Nanobody design against a bacterial DUF86 domain-containing protein

The target, a bacterial DUF86 domain-containing protein: MYDKDILNLKSALNALNKIINYFSGYDNADGFYHNQRDFNASMMNFIVIGEMVSRLSDGTVDKYKNVDWYKIRGFRNIIAHNYFGIDAEEVWDIIQNHLPELQIELQKMITSKECVSEESSELDRWR

The starting nanobody, numbered sequentially rather than by an antibody scheme: QVQLVESGGGLVQAGGSLRLSCAASGNIRKIVAMGWYRQTPGSQRELVATIINTKRGFAGNTNYVDSVKGRFTISGDNAKNTVYLQMSSLKPEDTAVYYCNLDLWNDEVDDVDTYWGQGTQVTVSS

A model of the two together, with the target as the first chain:
């Protein structure tokens, strides 16, 4: 069965992975912030995450309560509407302390939705 | 070809300590992050600790799940492509299979390639 949530989750996960890749080239928030190419690319990818999350069905949002959906959407709104008020240390903290957890939750959601038959337990033994 | 080899698991009494190791070998490109996850039967894998690779290497940018903060320490050795998890003050609820995780950047697809180890059992008896 086709599931639009899977496509949106995969797009959010790709955007998240790009942010972590850009982040990994810096030692501190100030250095990251002042590289406008990498910082701006990361901010655009936060917007992508928020947009893809906003497209998720209520059923998915309600099932995965470990994810703070309001914070994700709220941060996208800050970037979209108050870009020059963004706090570099806050962005750094979000990437360092929250994105790794979100990455795993997004992967769990994708895996759960792709694995829809009881045969997947037996297939897992053969993988 | 990338391989992850975990070691250091085993049986330990509550209050004890273990040190897990995970060595990455093979075609190792740009390491973005490494981490430790754990899984109990009937549950999905949960994050335990991560360390992000920066141009200073595995020197900081660690994250821990709240239940292990102050008890577990993740560290790495970039020269060996190895990450460690020092586990102290172990509790029976820490019993799980522990998996090493590796994210390598793949320029061809503009995304990470994620690798997992086979897992190492940690059992904490009361």
């Amino acid at each position: 069965m086709y599931d639009k949530d899977i496509l949106n989750l995969k797009s959010a996960l790709n955007a998240l992975n790009k942010i972590i890749n850009y982040f990994s080239g810096y030692d501190n928030a100030d250095g990251f912030y002042h590289n406008q190419r990498d910082f701006n690319a990361s901010m655009m990818n936060f917007i992508v995450i928020g947009e893809m999350v906003s497209r998720l069905s209520d059923g998915t949002v309600d099932k995965y309560k470990n994810v703070d959906w309001y914070k994700i959407r709220g941060f996208r709104n800050i970037i979209a509407h108050n870009y020059f008020g963004i706090d570099a240390e806050e962005v750094w903290d979000i990437i360092q302390n929250h994105l790794p957890e979100l990455q795993i939750e997004l992967q769990k959601m994708i895996t759960s939705k792709e694995c829809v038959s009881e045969e997947s337990s037996e297939l897992d033994r053969w993988r | 070809q990338v391989q992850l080899v975990e070691s250091g698991g085993g049986l330990v009494q509550a209050g004890g300590s273990l040190r897990l190791s995970c060595a990455a070998s093979g075609n190792i490109r740009k390491i973005v992050a490494m981490g430790w996850y754990r899984q109990t039967p009937g549950s999905q894998r949960e994050l335990v600790a991560t360390i992000i690779n920066t141009k200073r290497g595995f020197a900081g940018n660690t994250n821990y799940v709240d239940s292990v903060k102050g008890r577990f320490t993740i560290s790495g050795d970039n020269a060996k492509n190895t990450v460690y998890l020092q586990m102290s003050s172990l509790k029976p609820e820490d019993t799980a299979v522990y998996y090493c995780n590796l994210d390598l950047w793949n320029d061809e697809v503009d995304d990470v390639d994620t690798y997992w180890g086979q897992g190492t059992q940690v059992t904490v008896s009361s």

Every structure and every effect on binding here is a computed prediction, and none has been measured.

Round 1. The swap is D111->I in the binder's CDR3, where the aspartate hydrogen-bonds to the target's N14 and N17. The model suggests that it leaves affinity far lower than before, and the variant cannot be placed reliably on the target. Isoleucine has no side-chain group that can accept a hydrogen bond, so it probably leaves both asparagines without their partner. D111 stays.

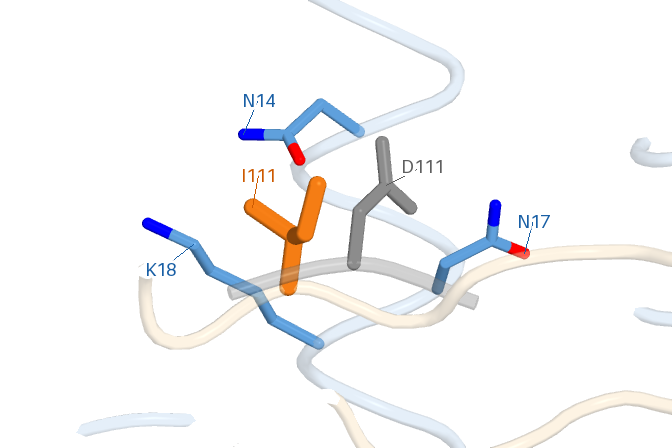
D111->I beside the target's N14, N17 and K18, with the old side chain in gray, the new one in orange and target residues in blue. Each close-up shows one of several predicted models, with close polar atoms joined by dashes; the discussion ignores those that don't recur across predictions.

Round 2. N53->Y changes a CDR2 residue that only grazes the target's S24. According to the prediction, this variant binds far worse than the running best, with no dependable binding position. Such a faint contact doesn't explain the loss, though the larger ring might disturb the shape of CDR2. N53 stays.

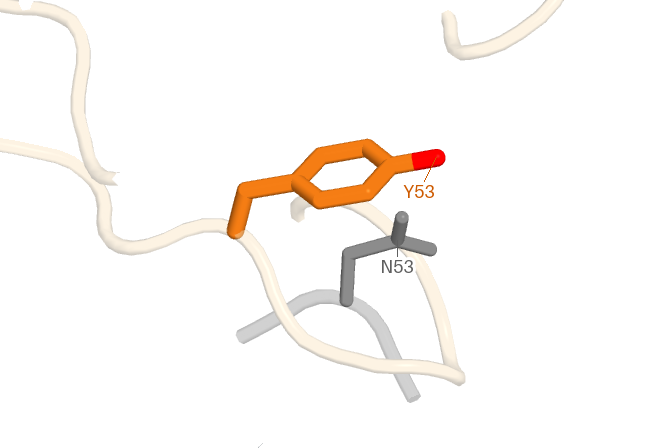
N53->Y, with no target residue close enough to be drawn.

Round 3. Two swaps come together: V32->I in CDR1, where valine rests against the target's I20, and T114->M in CDR3, where threonine has no consistent contact. Adding them to the binder should make binding tighter, and both carry forward. I32 now reaches the target's N21 and S24 as well as I20, and M114 lies against the target's Q103, although binder T54 loses touch with Y26. Both larger side chains plausibly fill spare room along the target's helices, but neither can take the credit alone.

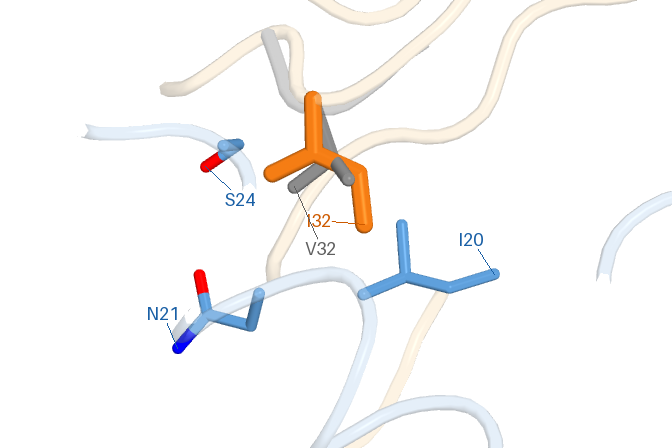
V32->I with the target's I20, N21 and S24.

Round 4. K55->Y replaces a CDR2 lysine that brushes the target's loop at G25 and D27. The model says this greatly weakens the interface, and it finds no convincing arrangement for the complex. The lysine's light contacts offer little explanation; a bulky ring may fit this turn less well than a flexible chain. The swap is dropped.

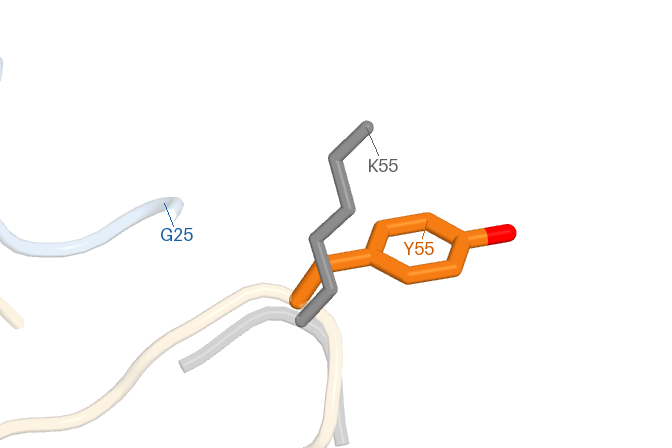
K55->Y laid onto the earlier design's pose, near the target's G25.

Round 5. T50->N alters a CDR2 residue that sits against the target's P100. The binder with this swap is predicted to roughly match the running best. Asparagine keeps the proline contact, while binder N61 loses its contact with F23 and binder T62 its backbone hydrogen bond to Q96. Another small, neutral side chain seems acceptable here, but with nothing gained, T50 stays.

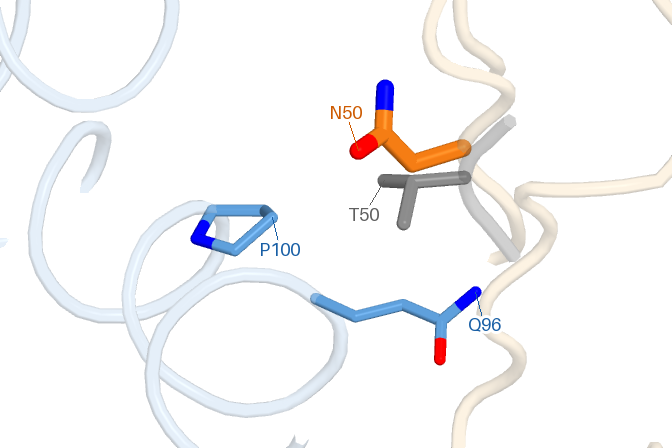
T50->N with the target's Q96 and P100.

Round 6. K30->R changes the CDR1 lysine that hydrogen-bonds to the target's N21. The model suggests that affinity ends up lower than before. Arginine keeps both the positive charge and the bond to N21, so the contacts don't account for the drop. K30 is retained.

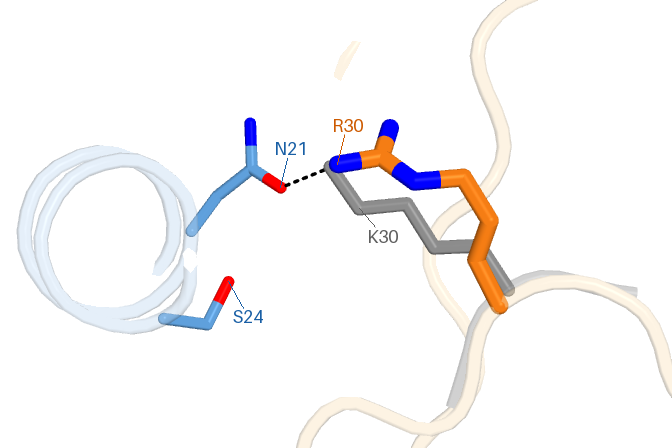
K30->R with the target's N21 and S24.

Round 7. K30->H is paired with M114->S, replacing the binder's hydrogen-bond partner for N21 and the methionine that lies against the target's Q103. According to the prediction, this variant binds far worse than the running best and has no trustworthy docked position. Both new side chains are shorter and may fall short of their partners, but the pairing hides which one matters. Neither is kept.

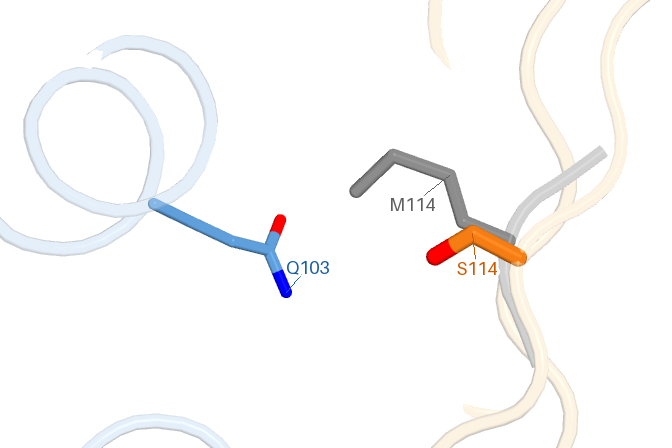
M114->S beside the target's Q103.

Round 8. K30->H now comes with W105->N in CDR3. The lysine bonds to the target's N21, and the tryptophan covers N17, K18 and N21 on the same helix. Adding this pair should make binding much weaker, and the model cannot settle on a complex. Asparagine offers far less surface than tryptophan, which is a plausible cause, although H30 could also contribute. Both swaps are discarded.

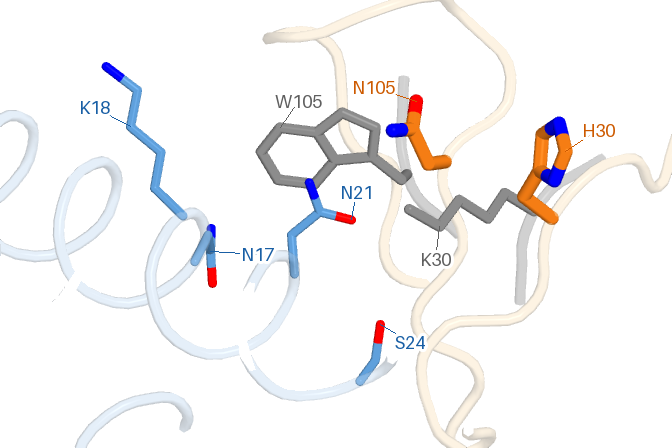
W105->N and K30->H laid onto the earlier design's pose, with the target's N17, K18, N21 and S24.

Round 9. D103->R changes the CDR3 aspartate that hydrogen-bonds to the target's Q103 (the shared number is a coincidence). The model says this weakens the interface. Arginine keeps that bond, adds one to the backbone of P100, and presses against the target's P100, Q103 and I104. Elsewhere, binder K30, T54 and K55 pick up contacts with S24, while binder I32, Q44 and L47 lose theirs with S24, K108 and P100, respectively. The long side chain seems to shift the whole binder, at a cost that its own new contacts don't repay. D103 stays.

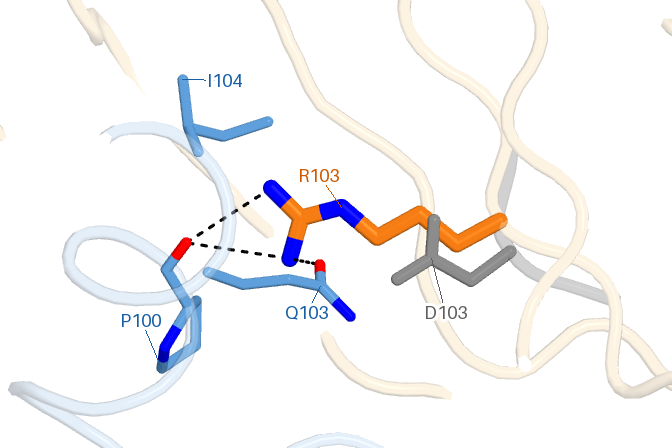
D103->R with the target's P100, Q103 and I104.

Round 10. D103->Y replaces the same aspartate, the hydrogen-bond partner of the target's Q103. The binder with this swap is predicted to underperform the running best by a wide margin. Tyrosine touches the glutamine without bonding to it. The contacts around S24 rearrange as they did with arginine, and framework residues Q44 and R45 both let go of the target's K108. Bulk again appears to displace the binder, and losing the hydrogen bond may explain the larger penalty. The swap is dropped.

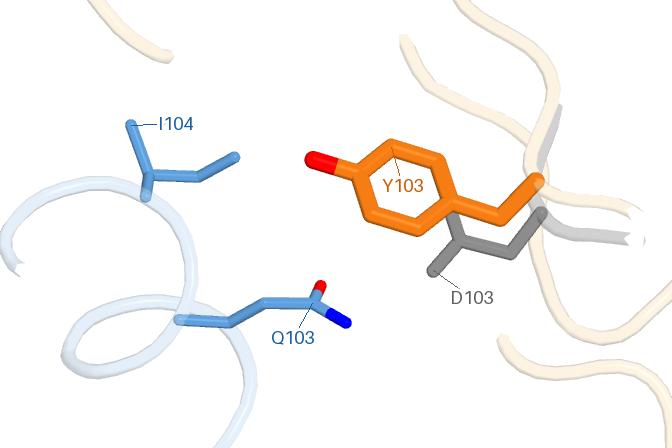
D103->Y with the target's Q103 and I104.

Round 11. T50->E returns to the CDR2 threonine that rests against the target's P100. The model suggests that it leaves affinity far lower than before, with no reliable placement of the binder. Since asparagine was tolerated, the likely trouble is glutamate's extra length or its charge, which is costly to bury against a nonpolar proline ring. T50 stays.

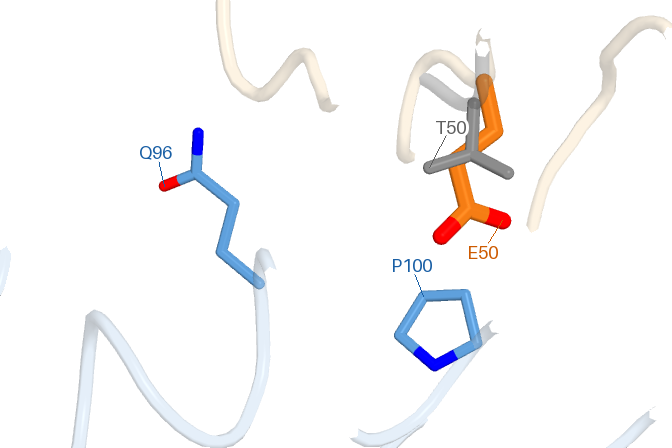
T50->E laid onto the earlier design's pose, with the target's Q96 and P100.

Round 12. I52->F changes a CDR2 residue in contact with the target's F23 and S24. According to the prediction, this variant binds better than the running best, and it takes over that role. The ring gives up S24 but spans I20, F23, Q96 and P100. Binder T54 regains Y26 and binder N61 hydrogen-bonds to Q96, while the I32 contact with S24, the T50 contact with P100 and the T62 backbone bond to Q96 disappear. Phenylalanine probably helps by filling a largely hydrophobic patch between two target helices.

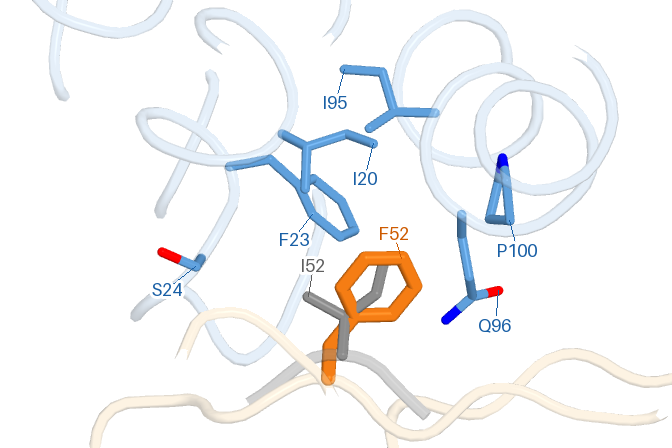
I52->F among the target's I20, F23, S24, I95, Q96 and P100.

Round 13. W105->D and V112->H come together in CDR3, where the tryptophan lies across the target's N17, K18 and N21 and the valine touches N17. Adding them should make binding much weaker, and no credible complex emerges. Both trade nonpolar surface for polar groups against the same helix, which may undo the fit there, though their effects can't be separated. Neither carries forward.

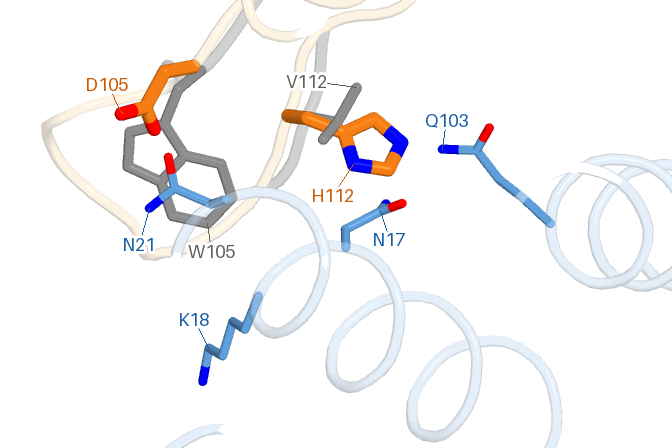
W105->D and V112->H laid onto the earlier design's pose, with the target's N17, K18, N21 and Q103.

Round 14. D103->Q is another swap of the CDR3 aspartate that bonds to the target's Q103. The model says it strengthens the interface, so this variant becomes the running best. The binder's new glutamine keeps the hydrogen bond, and binder M114 now also reaches the target's Q107. A neutral amide can both donate and accept hydrogen bonds, and it probably fits without the displacement seen with arginine and tyrosine, though those were tried before F52 was in place.

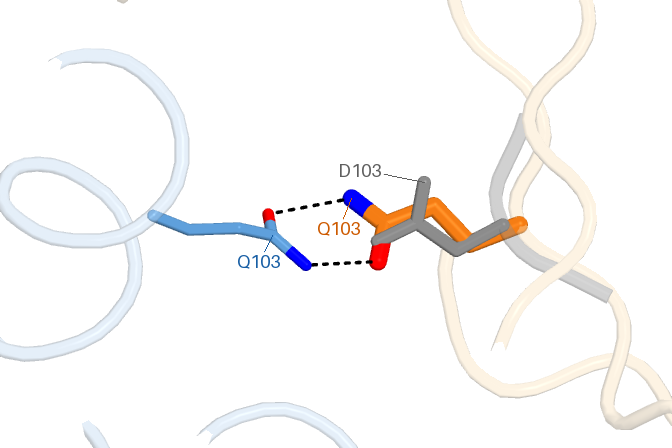
Binder D103->Q facing the target's Q103.

Round 15. M114->Y replaces the CDR3 methionine lying against the target's Q103 and Q107. The binder with this swap is predicted to perform about as well as the running best. Tyrosine keeps both contacts and hydrogen-bonds to the target's N17, Q103 and Q107, but framework W116 loses its contact with I104. The new bonds may be offset by that loss, or may simply replace bonds to water. M114 stays.

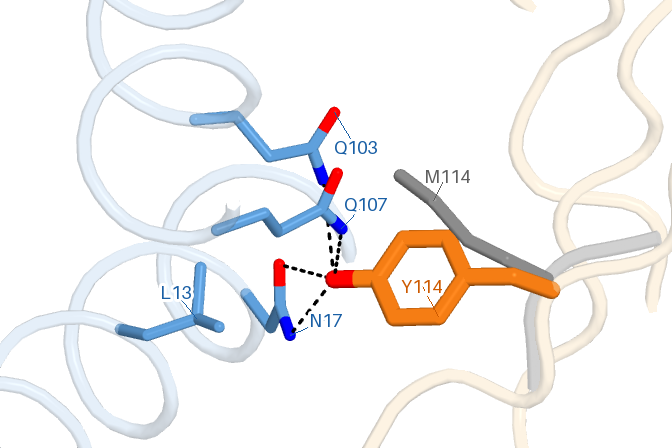
M114->Y with the target's L13, N17, Q103 and Q107.

Round 16. R56->L changes the CDR2 arginine that lies against the target's D27 and forms a salt bridge with it. The model suggests that affinity stays about where it was. Leucine still touches D27, and binder T54 gains contact with it too. The salt bridge therefore looks dispensable, as charge pairs exposed to water often are. With no advantage to leucine, R56 stays.

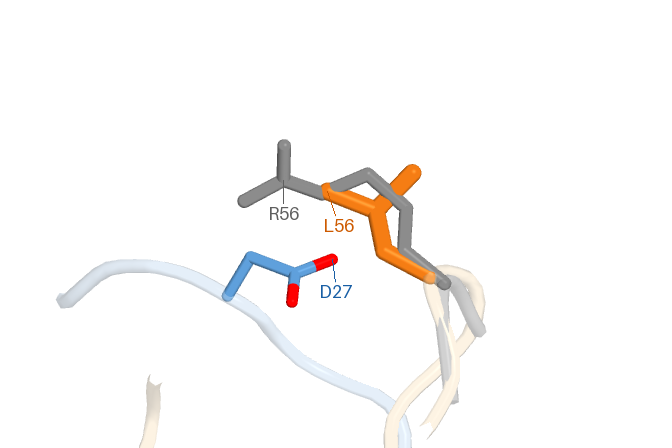
R56->L beside the target's D27.

Round 17. K55->E reverses the charge of a CDR2 residue whose backbone, in the running best, hydrogen-bonds to the backbone of the target's G25. According to the prediction, this variant binds much like the running best. The backbone bond survives, even though glutamate brings a like charge close to the target's D27. Taken with the tyrosine result, this suggests that shape or flexibility matters more here than charge. K55 stays.

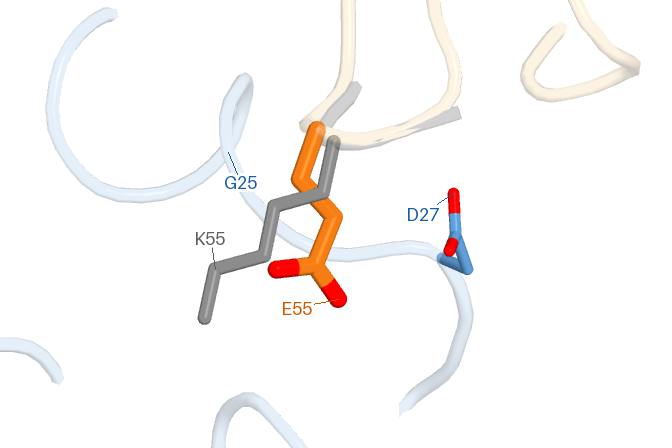
K55->E with the target's G25 and D27.

Round 18. W105->E is a lone swap of the CDR3 tryptophan that covers the target's N17, K18 and N21. On its own, it should make binding much weaker, and the variant has no well-defined position on the target. Glutamate could in principle pair with K18, but that apparently cannot replace the broad, flat ring. This isolates W105 as important and fits the losses in both paired swaps that removed it. W105 stays.

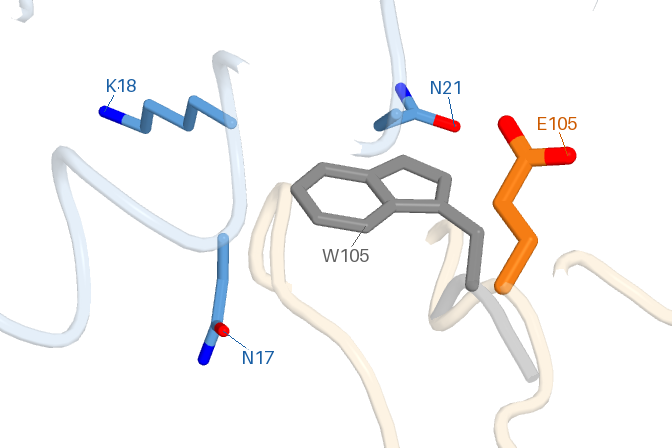
W105->E laid onto the earlier design's pose, with the target's N17, K18 and N21.

The best design overall comes from round 14 and carries V32->I, I52->F, D103->Q and T114->M. It is predicted to bind far better than the starting nanobody, and its interface is modelled with confidence.

The final sequence: QVQLVESGGGLVQAGGSLRLSCAASGNIRKIIAMGWYRQTPGSQRELVATIFNTKRGFAGNTNYVDSVKGRFTISGDNAKNTVYLQMSSLKPEDTAVYYCNLQLWNDEVDDVDMYWGQGTQVTVSS

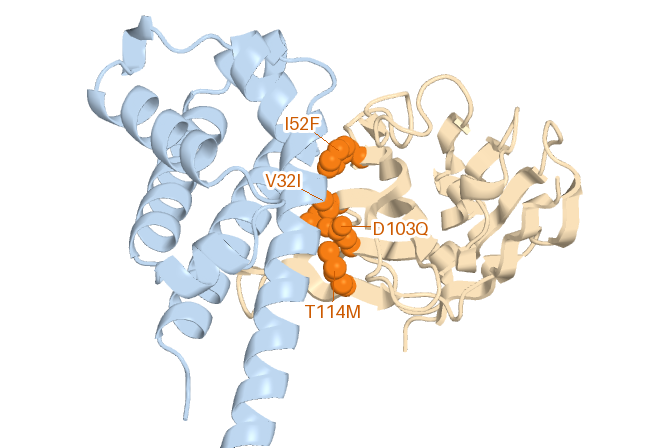
The whole final complex, with the target in pale blue, the binder in pale orange and the side chains that differ from the start as orange spheres.

For this target, the predictions favor a binder that covers two helical stretches with well-fitted rings and polar partners. That means tryptophan at binder position 105 over N17, K18 and N21, a hydrogen-bond acceptor such as aspartate at 111 for N14 and N17, and phenylalanine at 52 against I20, F23, Q96 and P100. Position 103 does best with glutamine facing the target's Q103. I32 and M114 are favored as a pair, and tyrosine serves about equally at 114. Framework Y37, Q44, R45, L47 and W116 meet the target between P100 and K108, although no swap tests them.

The predictions disfavor replacing W105 with a smaller polar residue, or introducing isoleucine at 111, arginine or tyrosine at 103, tyrosine at 53 or 55, or arginine at 30. Position 50 appears to need a small, neutral side chain, while charge at 55 and 56, beside the target's D27, seems to matter little. Extra contacts alone do not guarantee a predicted gain, particularly when they come at the expense of contacts elsewhere.